The binder, an antibody Fv, covered a stretch of β-strands and a neighbouring helix on a minor tail protein from Caudoviricetes, a surface mixing hydrophobic and charged side chains.

Target sequence: MQTHAKHPADVRDLTFGFTKFLGRTGDSIASASFTADPGLTLGSNTHTLGVATVRVSGGAVDTDYRVTCSVTTSSGQIVNRSVIVQVRDL

Starting design: VH: EVQLVESGGGLVQPGGSLRLSCAASGFTFSIYSMNWVRQAPGKGLEWVGQIRDKANGYTTHYAESVKGRFTISRDDSKNSLYLQMNSLKTEDTAVYYCARMEQDRQADDYWGQGTTVTVSS VL: DIVMTQTPLSLSVTPGQPASISCKSSQSIEDYLGLDKLNWVLQKPGQSPQRLIYEAEERDSGVPDRFSGSGSGTDFTLKISRVEAEDVGVYYCMQSYNNFTFGQGTKLEIK

This is the structural model for those sequences.
């Protein structure tokens, strides 16, 4: 997963994959939660057995935001992945 | 656009000191880890060290070859990265690159154009 | 420190032919999520380095699909399916598992 650029008016979905980790542990996503640096708006989210998705909107032009996905697995482990969202006047 | 501009390179005698600067623009500097990477004439790339972002406590790490002689610092209010080089040796002669590189987060890497340090008598 | 060893150190390729570069780490560079922290960096003549591949197999934005990375654990490979003149330069593998360490570099030339 790499840095994502968005226009401040865009409403975009971010996808976080955990399939390699889950495959090796025989596990699945039981729940997913998301946080972001202040100024970026997080909307609805969903997950499959191995992938989590969150909707992002807003942000100030020329500002970068960290978005973190925290997954609780079916066996009770908690794992995290982060990406950077770059808000630009595209 | 992302820009990283190094400055402060020059000619210095062995045992001397030099301070490099890197001016950053086009991104939110304070949330990124920053690195120095060097390349001796005709040689490969060598990582020099890093300074982590504010959320990770501004911790620093160094290659063994420079430990105790080089110090990395940053000033987020000025979007600037620094490399203080003390007790310089001829082996430190290189082009020094300012680089945005992340270990634990997925983000694009960016490299400056480099600044040249020559250590000779 | 994690040592990265590249082979070959020099490669001369006829345009349109494939090229393959090997990188071996002195220890596993796979993180707890199963991601191999292996990067491929290209330095074209007279230019600053640029990353091509991260996580062993993921291409950076704008990198042509003729570049592919593979491998896991300690053994990694960069392949160029059809070498072009613009691919000339020095290719480095770099681990990002524990700080950063570069391989020695592989100089790619056109013959």
């Amino acid at each position: 997963m790499q840095t994502h650029a968005k226009h401040p008016a865009d409403v975009r979905d971010l996808t976080f994959g955990f399939t390699k980790f889950l495959g090796r542990t025989g596990d699945s996503i039981a729940s997913a939660s998301f946080t972001a640096d202040p100024g970026l708006t997080l909307g609805s989210n969903t997950h499959t057995l191995g992938v989590a998705t969150v909707r992002v909107s807003g942000g100030a032009v020329d500002t970068d935001y960290r978005v973190t996905c925290s997954v609780t697995t079916s066996s009770g482990q908690i794992v995290n992945r982060s990406v950077i969202v770059q808000v630009r006047d595209l | 656009e992302v820009q990283l501009v190094e400055s402060g390179g020059g000619l210095v005698q062995p045992g001397g000191s030099l301070r490099l600067s890197c001016a950053a623009s086009g991104f939110t500097f304070s949330i990124y880890s920053m690195n120095w990477v060097r390349q001796a004439p005709g040689k490969g790339l060598e990582w020099v060290g890093q300074i982590r972002d504010k959320a990770n406590g501004y911790t620093t790490h160094y290659a063994e070859s420079v430990k105790g002689r080089f110090t990395i610092s940053r000033d987020d209010s000025k979007n600037s990265l620094y490399l203080q080089m003390n007790s310089l040796k001829t082996e430190d002669t290189a082009v020094y690159y300012c680089a945005r590189m992340e270990q634990d987060r997925q983000a694009d890497d960016y490299w400056g154009q480099g600044t040249t340090v020559t250590v000779s008598s | 420190d994690i040592v990265m060893t590249q082979t070959p150190l020099s490669l001369s390729v006829t345009p349109g032919q494939p090229a393959s570069i090997s990188c071996k780490s002195s220890q596993s560079i796979e993180d707890y999520l199963g991601l191999d922290k292996l990067n491929w960096v290209l330095q074209k003549p007279g230019q600053s380095p640029q990353r091509l591949i991260y996580e062993a197999e993921e291409r950076d934005s704008g990198v042509p699909d003729r570049f592919s990375g593979s491998g896991s654990g300690t053994d990694f490979t960069l392949k160029i399916s059809r070498v072009e003149a613009e691919d000339v330069g020095v290719y480095y593998c770099m681990q990002s598992y524990n700080n950063f360490t570069f391989g020695q570099g592989t100089k790619l030339e056109i013959k």

All structures and outcomes here were computed, and none was measured. Numbering runs sequentially along each chain.

Initially, the heavy chain sat over target D64, R66 and I84. The light chain covered target F21 and V79 and formed salt bridges to target K20, R24 and R81. Each round started from the best design so far, the parent sequence.

## Round 1: light-chain Y54Q

Light-chain Y54, a framework residue, had no consistent target contact. Grafting Y54Q onto the parent sequence loosened its predicted grip, so it was dropped. The variant could not be placed reliably on the target, and the parent's contacts did not explain why.

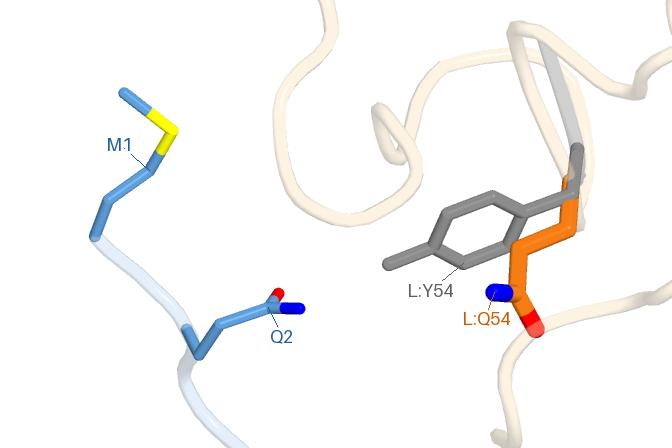
Light-chain Y54Q near target M1 and Q2, with the old side chain gray, the new one orange and target residues blue. The close-ups each come from a single predicted structure, whose polar contacts are dashed; the text goes by what most predictions agree on, which may be fewer bonds.

## Round 2: light-chain D60S and S61H

In CDR-L2, D60 made no lasting contact and S61 only grazed target Q2. Together, D60S and S61H disfavored predicted binding and were discarded. The modelled placement was uncertain, and neither mutation could be singled out.

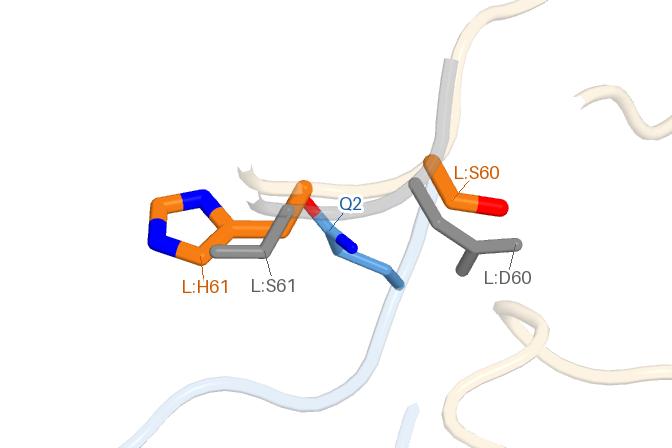
Light-chain D60S and S61H, overlaid on the parent's pose near target Q2.

## Round 3: heavy-chain R105A

R105 in CDR-H3 lay against target S82 and R66, putting two positive charges close together. The computed binding call for R105A was a gain, and it was kept.

Alanine nestled against target S82 and I84, while heavy-chain Q106 gained contact with target V83. Heavy-chain E102 replaced heavy-chain D53 as the salt-bridge partner of target R66. Removing bulk and repulsion probably let the loop settle onto the strand.

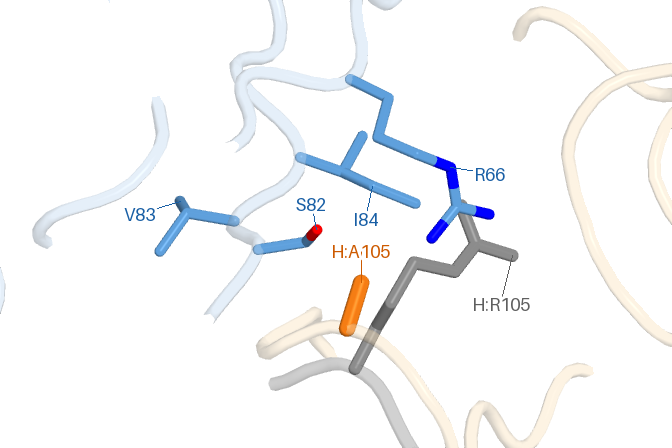
Heavy-chain R105A with target R66, S82, V83 and I84.

## Round 4: heavy-chain Q106I

Q106 in CDR-H3 touched target V83 and made backbone-to-backbone hydrogen bonds with target S82 and I84. As for Q106I, it was predicted to bind much like the parent sequence, which stayed.

Isoleucine contacted target S82 and I84 and kept the I84 backbone bond. Heavy-chain Y32 gained a hydrogen bond to target Q86, but heavy-chain A105 lost its packing and E102 its salt bridge. These changes apparently cancelled out.

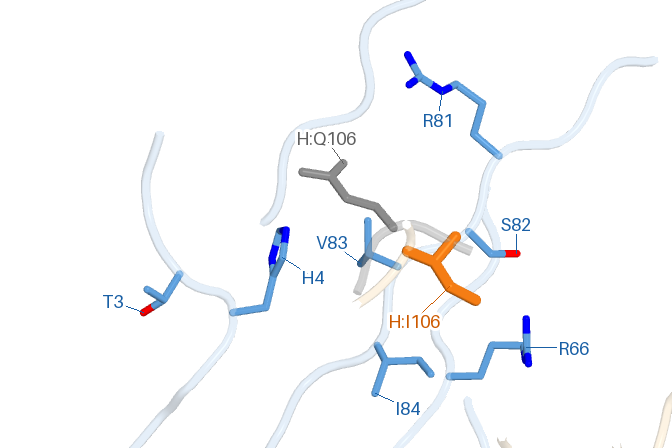
Heavy-chain Q106I with target R66 and R81 through I84.

## Round 5: heavy-chain I31V

I31 in CDR-H1 rested against target D64, Y65 and I84, its backbone hydrogen-bonded to target R66. Against the parent sequence, I31V likely lost on predicted binding, so isoleucine stayed.

Valine kept the backbone bond and I84 contact but no longer reached D64 or Y65. Being one carbon shorter seemingly cost more than the return of the heavy-chain D53 salt bridge repaid.

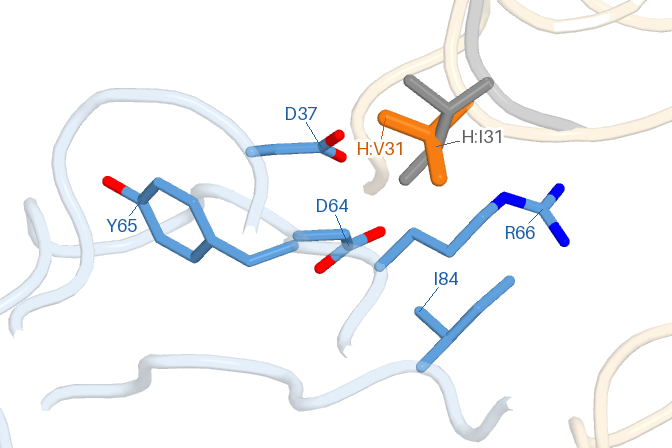
Heavy-chain I31V with target D64, Y65, R66 and I84.

## Round 6: heavy-chain D53W

D53 in CDR-H2 only brushed target R66 in the parent sequence. Following D53W, the binder was expected to hold about as tightly, and the mutation was not adopted.

Tryptophan lay against target R66, and heavy-chain I31 shifted its packing from target I84 to R66, plausibly an even trade.

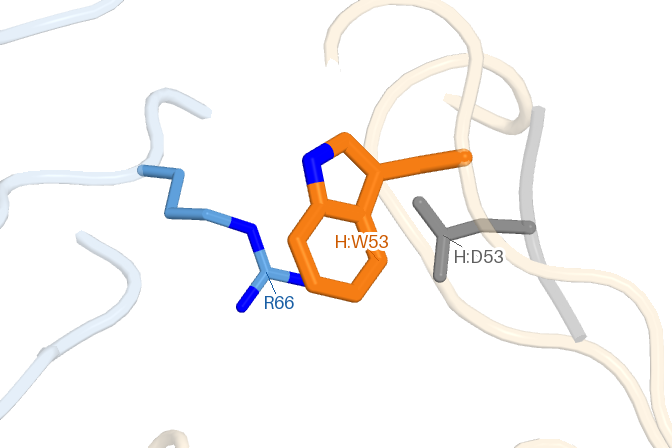
Heavy-chain D53W beside target R66.

## Round 7: heavy-chain A55R

A55 in CDR-H2 had no regular partner on the target. Adding A55R to the parent sequence improved its modelled grip, and it was carried forward.

The arginine sat near target R66, a like-charge pairing that could hardly explain the gain. However, heavy-chain D53 regained its salt bridge to R66 and heavy-chain A105 reached target V83, so the benefit may have been indirect.

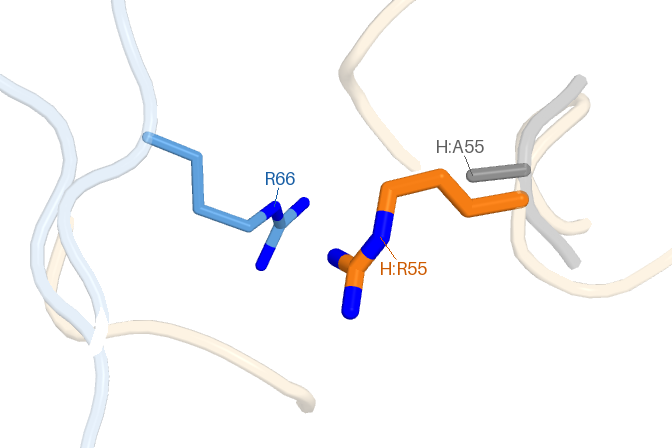
Heavy-chain A55R beside target R66.

## Round 8: heavy-chain I31F, light-chain Y54Q

Heavy-chain I31 still covered target D64, Y65 and I84, and light-chain Y54 now touched target M1. Combining I31F and Y54Q disfavored predicted binding, and both were dropped.

Phenylalanine contacted target D37 and P38 instead, and glutamine lost M1. Heavy-chain T28 and Y32 lost hydrogen bonds to target D64, although new polar contacts formed elsewhere. The ring may have displaced CDR-H1, but Y54Q had already fared poorly alone, so the blame remained unresolved.

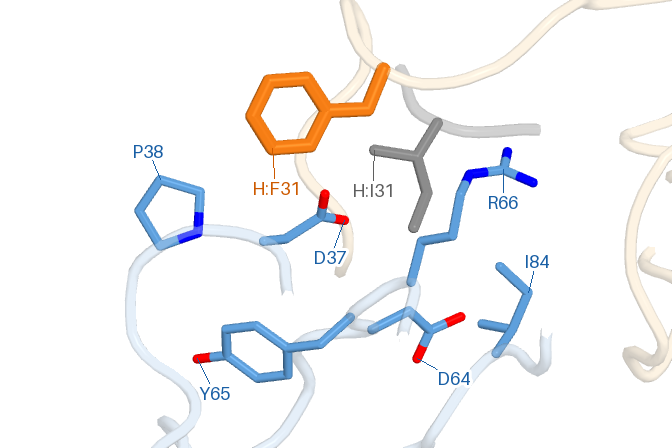
Heavy-chain I31F with target D37, P38, D64, Y65 and I84.

## Round 9: heavy-chain T28K and R100H

T28 in CDR-H1 sat against target D64 and hydrogen-bonded to its backbone, while R100 in CDR-H3 skimmed target D64 and Q86. The computed call for T28K with R100H was a loss, and neither was kept.

Lysine still contacted D64 but lacked threonine's bond to its backbone, and histidine made no stable contact. Heavy-chain D53 lost its salt bridge and A105 some packing. The missing hydroxyl might have mattered, though its effect was not isolated.

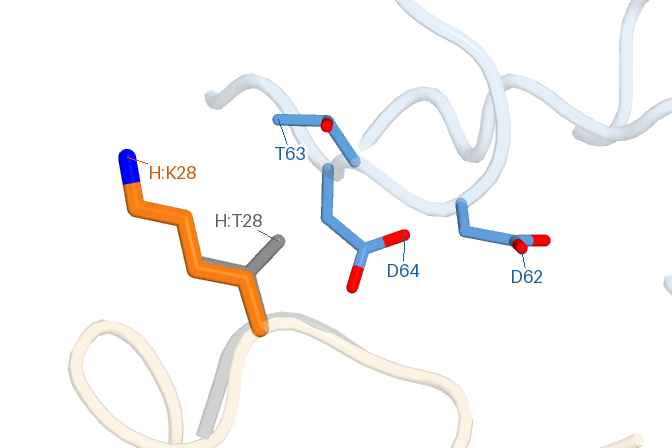
Heavy-chain T28K with target D62, T63 and D64.

## Round 10: heavy-chain F27Y

F27 in CDR-H1 made only glancing contact with target D64 and R88. With F27Y, predicted binding roughly matched the parent sequence, which was retained. Tyrosine was equally peripheral, suggesting its hydroxyl found no useful partner.

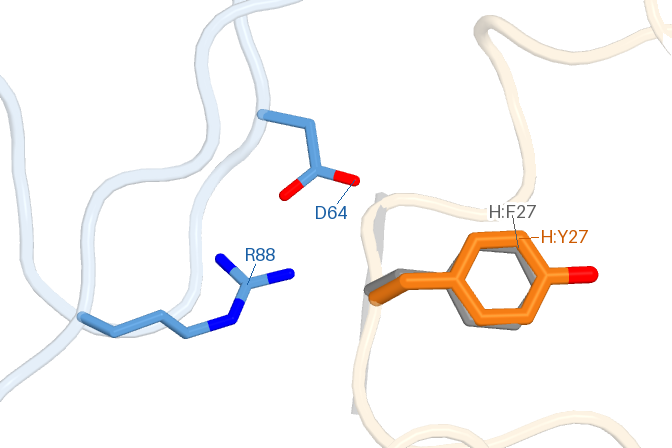
Heavy-chain F27Y with target D64 and R88.

## Round 11: heavy-chain A105L and Q106K

In CDR-H3, A105 lay along target S82, V83 and I84, while Q106 paired with that strand's backbone and touched target M1 and V83. Against the parent sequence, A105L with Q106K likely lost heavily on predicted binding, and the pair was rejected.

No dependable binding geometry emerged. Leucine may have crowded the strand, or lysine may have been repelled by nearby target arginines.

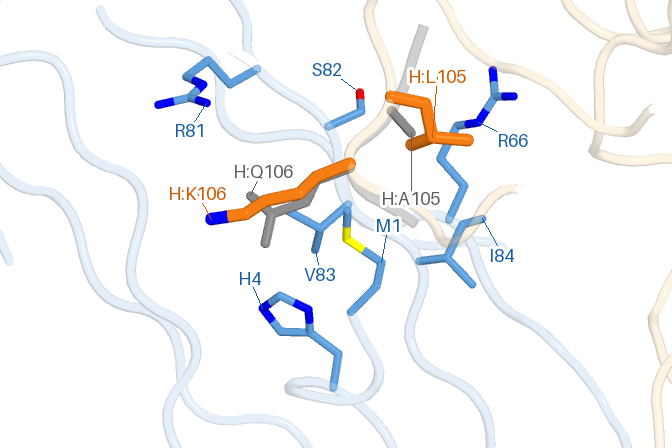
Heavy-chain A105L and Q106K with target M1, R66 and R81 through I84.

## Round 12: light-chain E58Y

E58 in CDR-L2 scarcely reached target M1. Following E58Y, the binder was predicted to bind about as tightly, so glutamate stayed. Tyrosine did lean on M1, but extra contact with this chain end apparently added little.

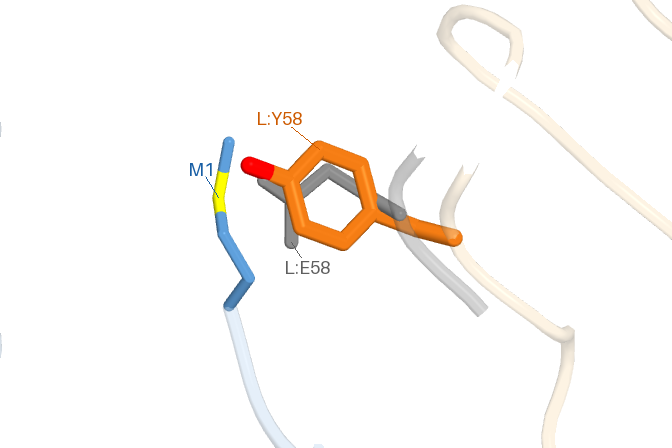
Light-chain E58Y beside target M1.

## Round 13: heavy-chain D104H, light-chain L33M

D104 in CDR-H3 grazed target R66 and S82. L33 in CDR-L1 fitted against target F21, V79 and R81, with a backbone bond to F21. Grafting on D104H and L33M loosened the predicted grip, and both were discarded.

Methionine kept those contacts and added target F18, while histidine remained marginal. Heavy-chain D53 lost its salt bridge, and heavy-chain A105 lost target V83 and I84. Removing an acid near R66 may have unsettled the heavy-chain loops, but methionine could also have contributed.

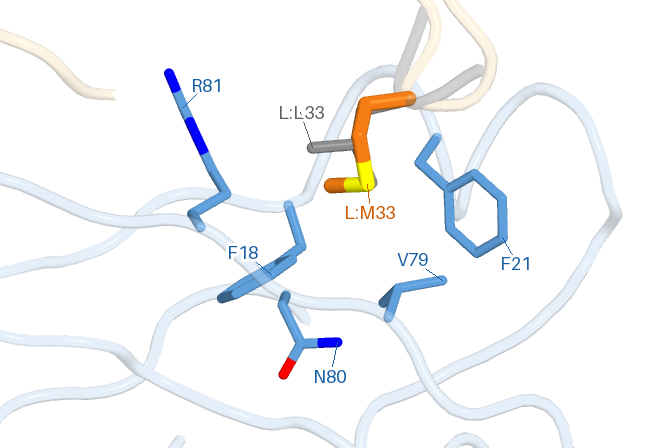
Light-chain L33M with target F18, F21, V79 and R81.

## Round 14: light-chain Y32E and G34A

In CDR-L1, Y32 touched target V79 and hydrogen-bonded to the backbone of target N80, while G34 brushed target K20 and R24. Together, Y32E and G34A favored predicted binding and joined the parent sequence.

Alanine now rested on target K20, and light-chain Y54 gained contact with target Q2. Glutamate only skimmed target F21, and light-chain L33 lost its backbone bond there. Added packing or negative charge near the basic helix could have outweighed the losses, but neither mutation was tested alone.

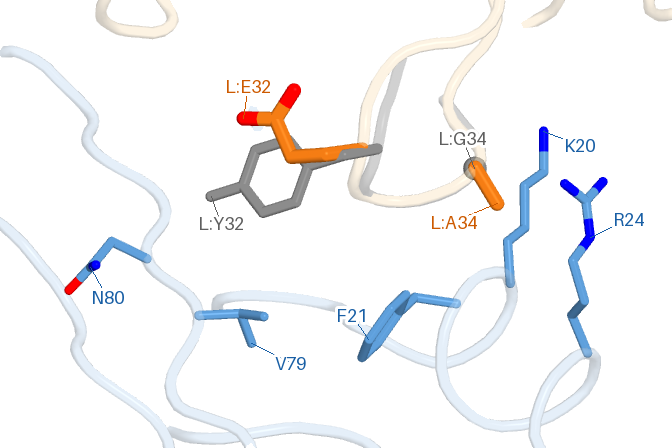
Light-chain Y32E and G34A with target K20, F21, R24, V79 and N80.

## Round 15: heavy-chain D108S, light-chain Y54T

D108 in CDR-H3 lay at the fringe of target Q2, T3 and Q86. Light-chain Y54 covered target M1 and Q2 and hydrogen-bonded to the Q2 backbone. The computed call for D108S with Y54T was a large loss, so the parent sequence stood.

Neither new residue held a contact. Heavy-chain E102 lost its salt bridge and A105 much of its packing. Every variant replacing Y54 fared worse, suggesting the tyrosine mattered, although D108S may have added to the damage.

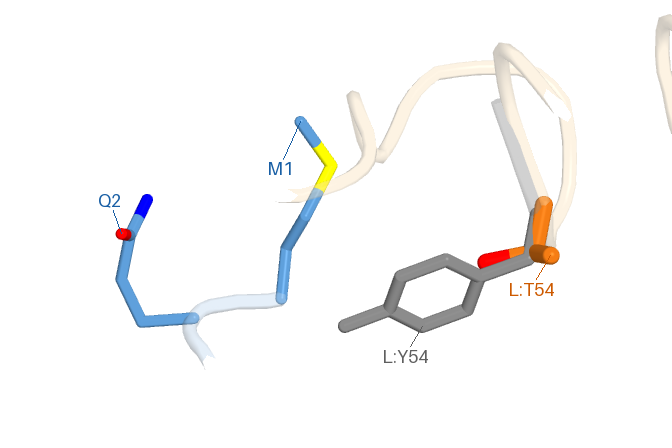
Light-chain Y54T with target M1 and Q2.

## Round 16: heavy-chain T28Y, light-chain E55R

T28 in CDR-H1 hydrogen-bonded to target D64, and E55 in CDR-L2 formed a salt bridge with target R81. Following T28Y and E55R, the binder was expected to bind far less tightly, and both were rejected.

Its position on the target became uncertain. Charge reversal opposite R81 and a bulky ring beside D64 were both plausible causes.

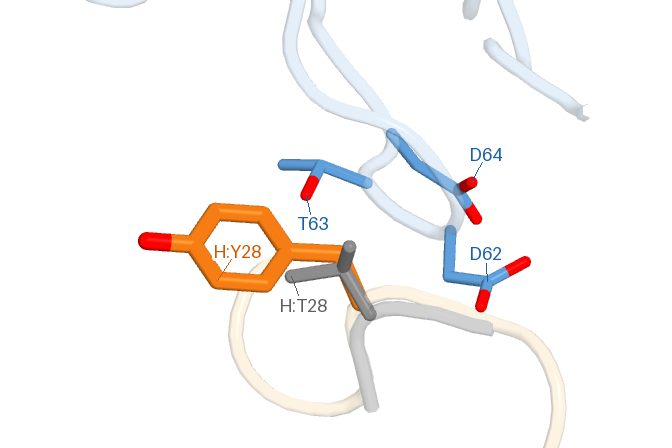
Heavy-chain T28Y, overlaid on the parent's pose near target D62, T63 and D64.

## What the predictions favored

The best design carried heavy-chain R105A and A55R with light-chain Y32E and G34A. Its predicted binding was far better than the starting design's, with a confidently modelled interface.

Final design: VH: EVQLVESGGGLVQPGGSLRLSCAASGFTFSIYSMNWVRQAPGKGLEWVGQIRDKRNGYTTHYAESVKGRFTISRDDSKNSLYLQMNSLKTEDTAVYYCARMEQDAQADDYWGQGTTVTVSS VL: DIVMTQTPLSLSVTPGQPASISCKSSQSIEDELALDKLNWVLQKPGQSPQRLIYEAEERDSGVPDRFSGSGSGTDFTLKISRVEAEDVGVYYCMQSYNNFTFGQGTKLEIK

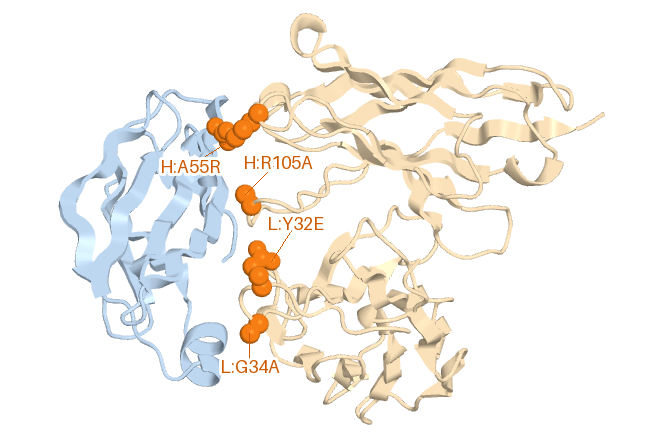
The final complex, with the target pale blue, the binder pale orange and side chains differing from the start as orange spheres.

On the heavy chain, the predictions favored a small residue at 105 against target S82 through I84, with the backbone of 106 pairing along that strand. Around target D64, they favored hydrogen bonds from heavy-chain T28 and Y32 and an isoleucine-sized side chain at 31. Heavy-chain D53 and E102 supplied acids for target R66, while heavy-chain R55 bridged to target D37 in the final model.

On the light chain, they favored hydrophobic L33 against target F21 and V79, flanked by the E32 and A34 pair, and tyrosine at 54 over the target's N-terminus. Light-chain E30, E55 and E57 matched target R24, R81 and K20, respectively.

The predictions argued against shortening heavy-chain I31 or replacing light-chain Y54. Paired mutations also cautioned, less conclusively, against enlarging heavy-chain 28, 31 or 105, or placing positive charge at heavy-chain 106 or light-chain 55. Extra aromatic contact at the edges brought no clear predicted benefit.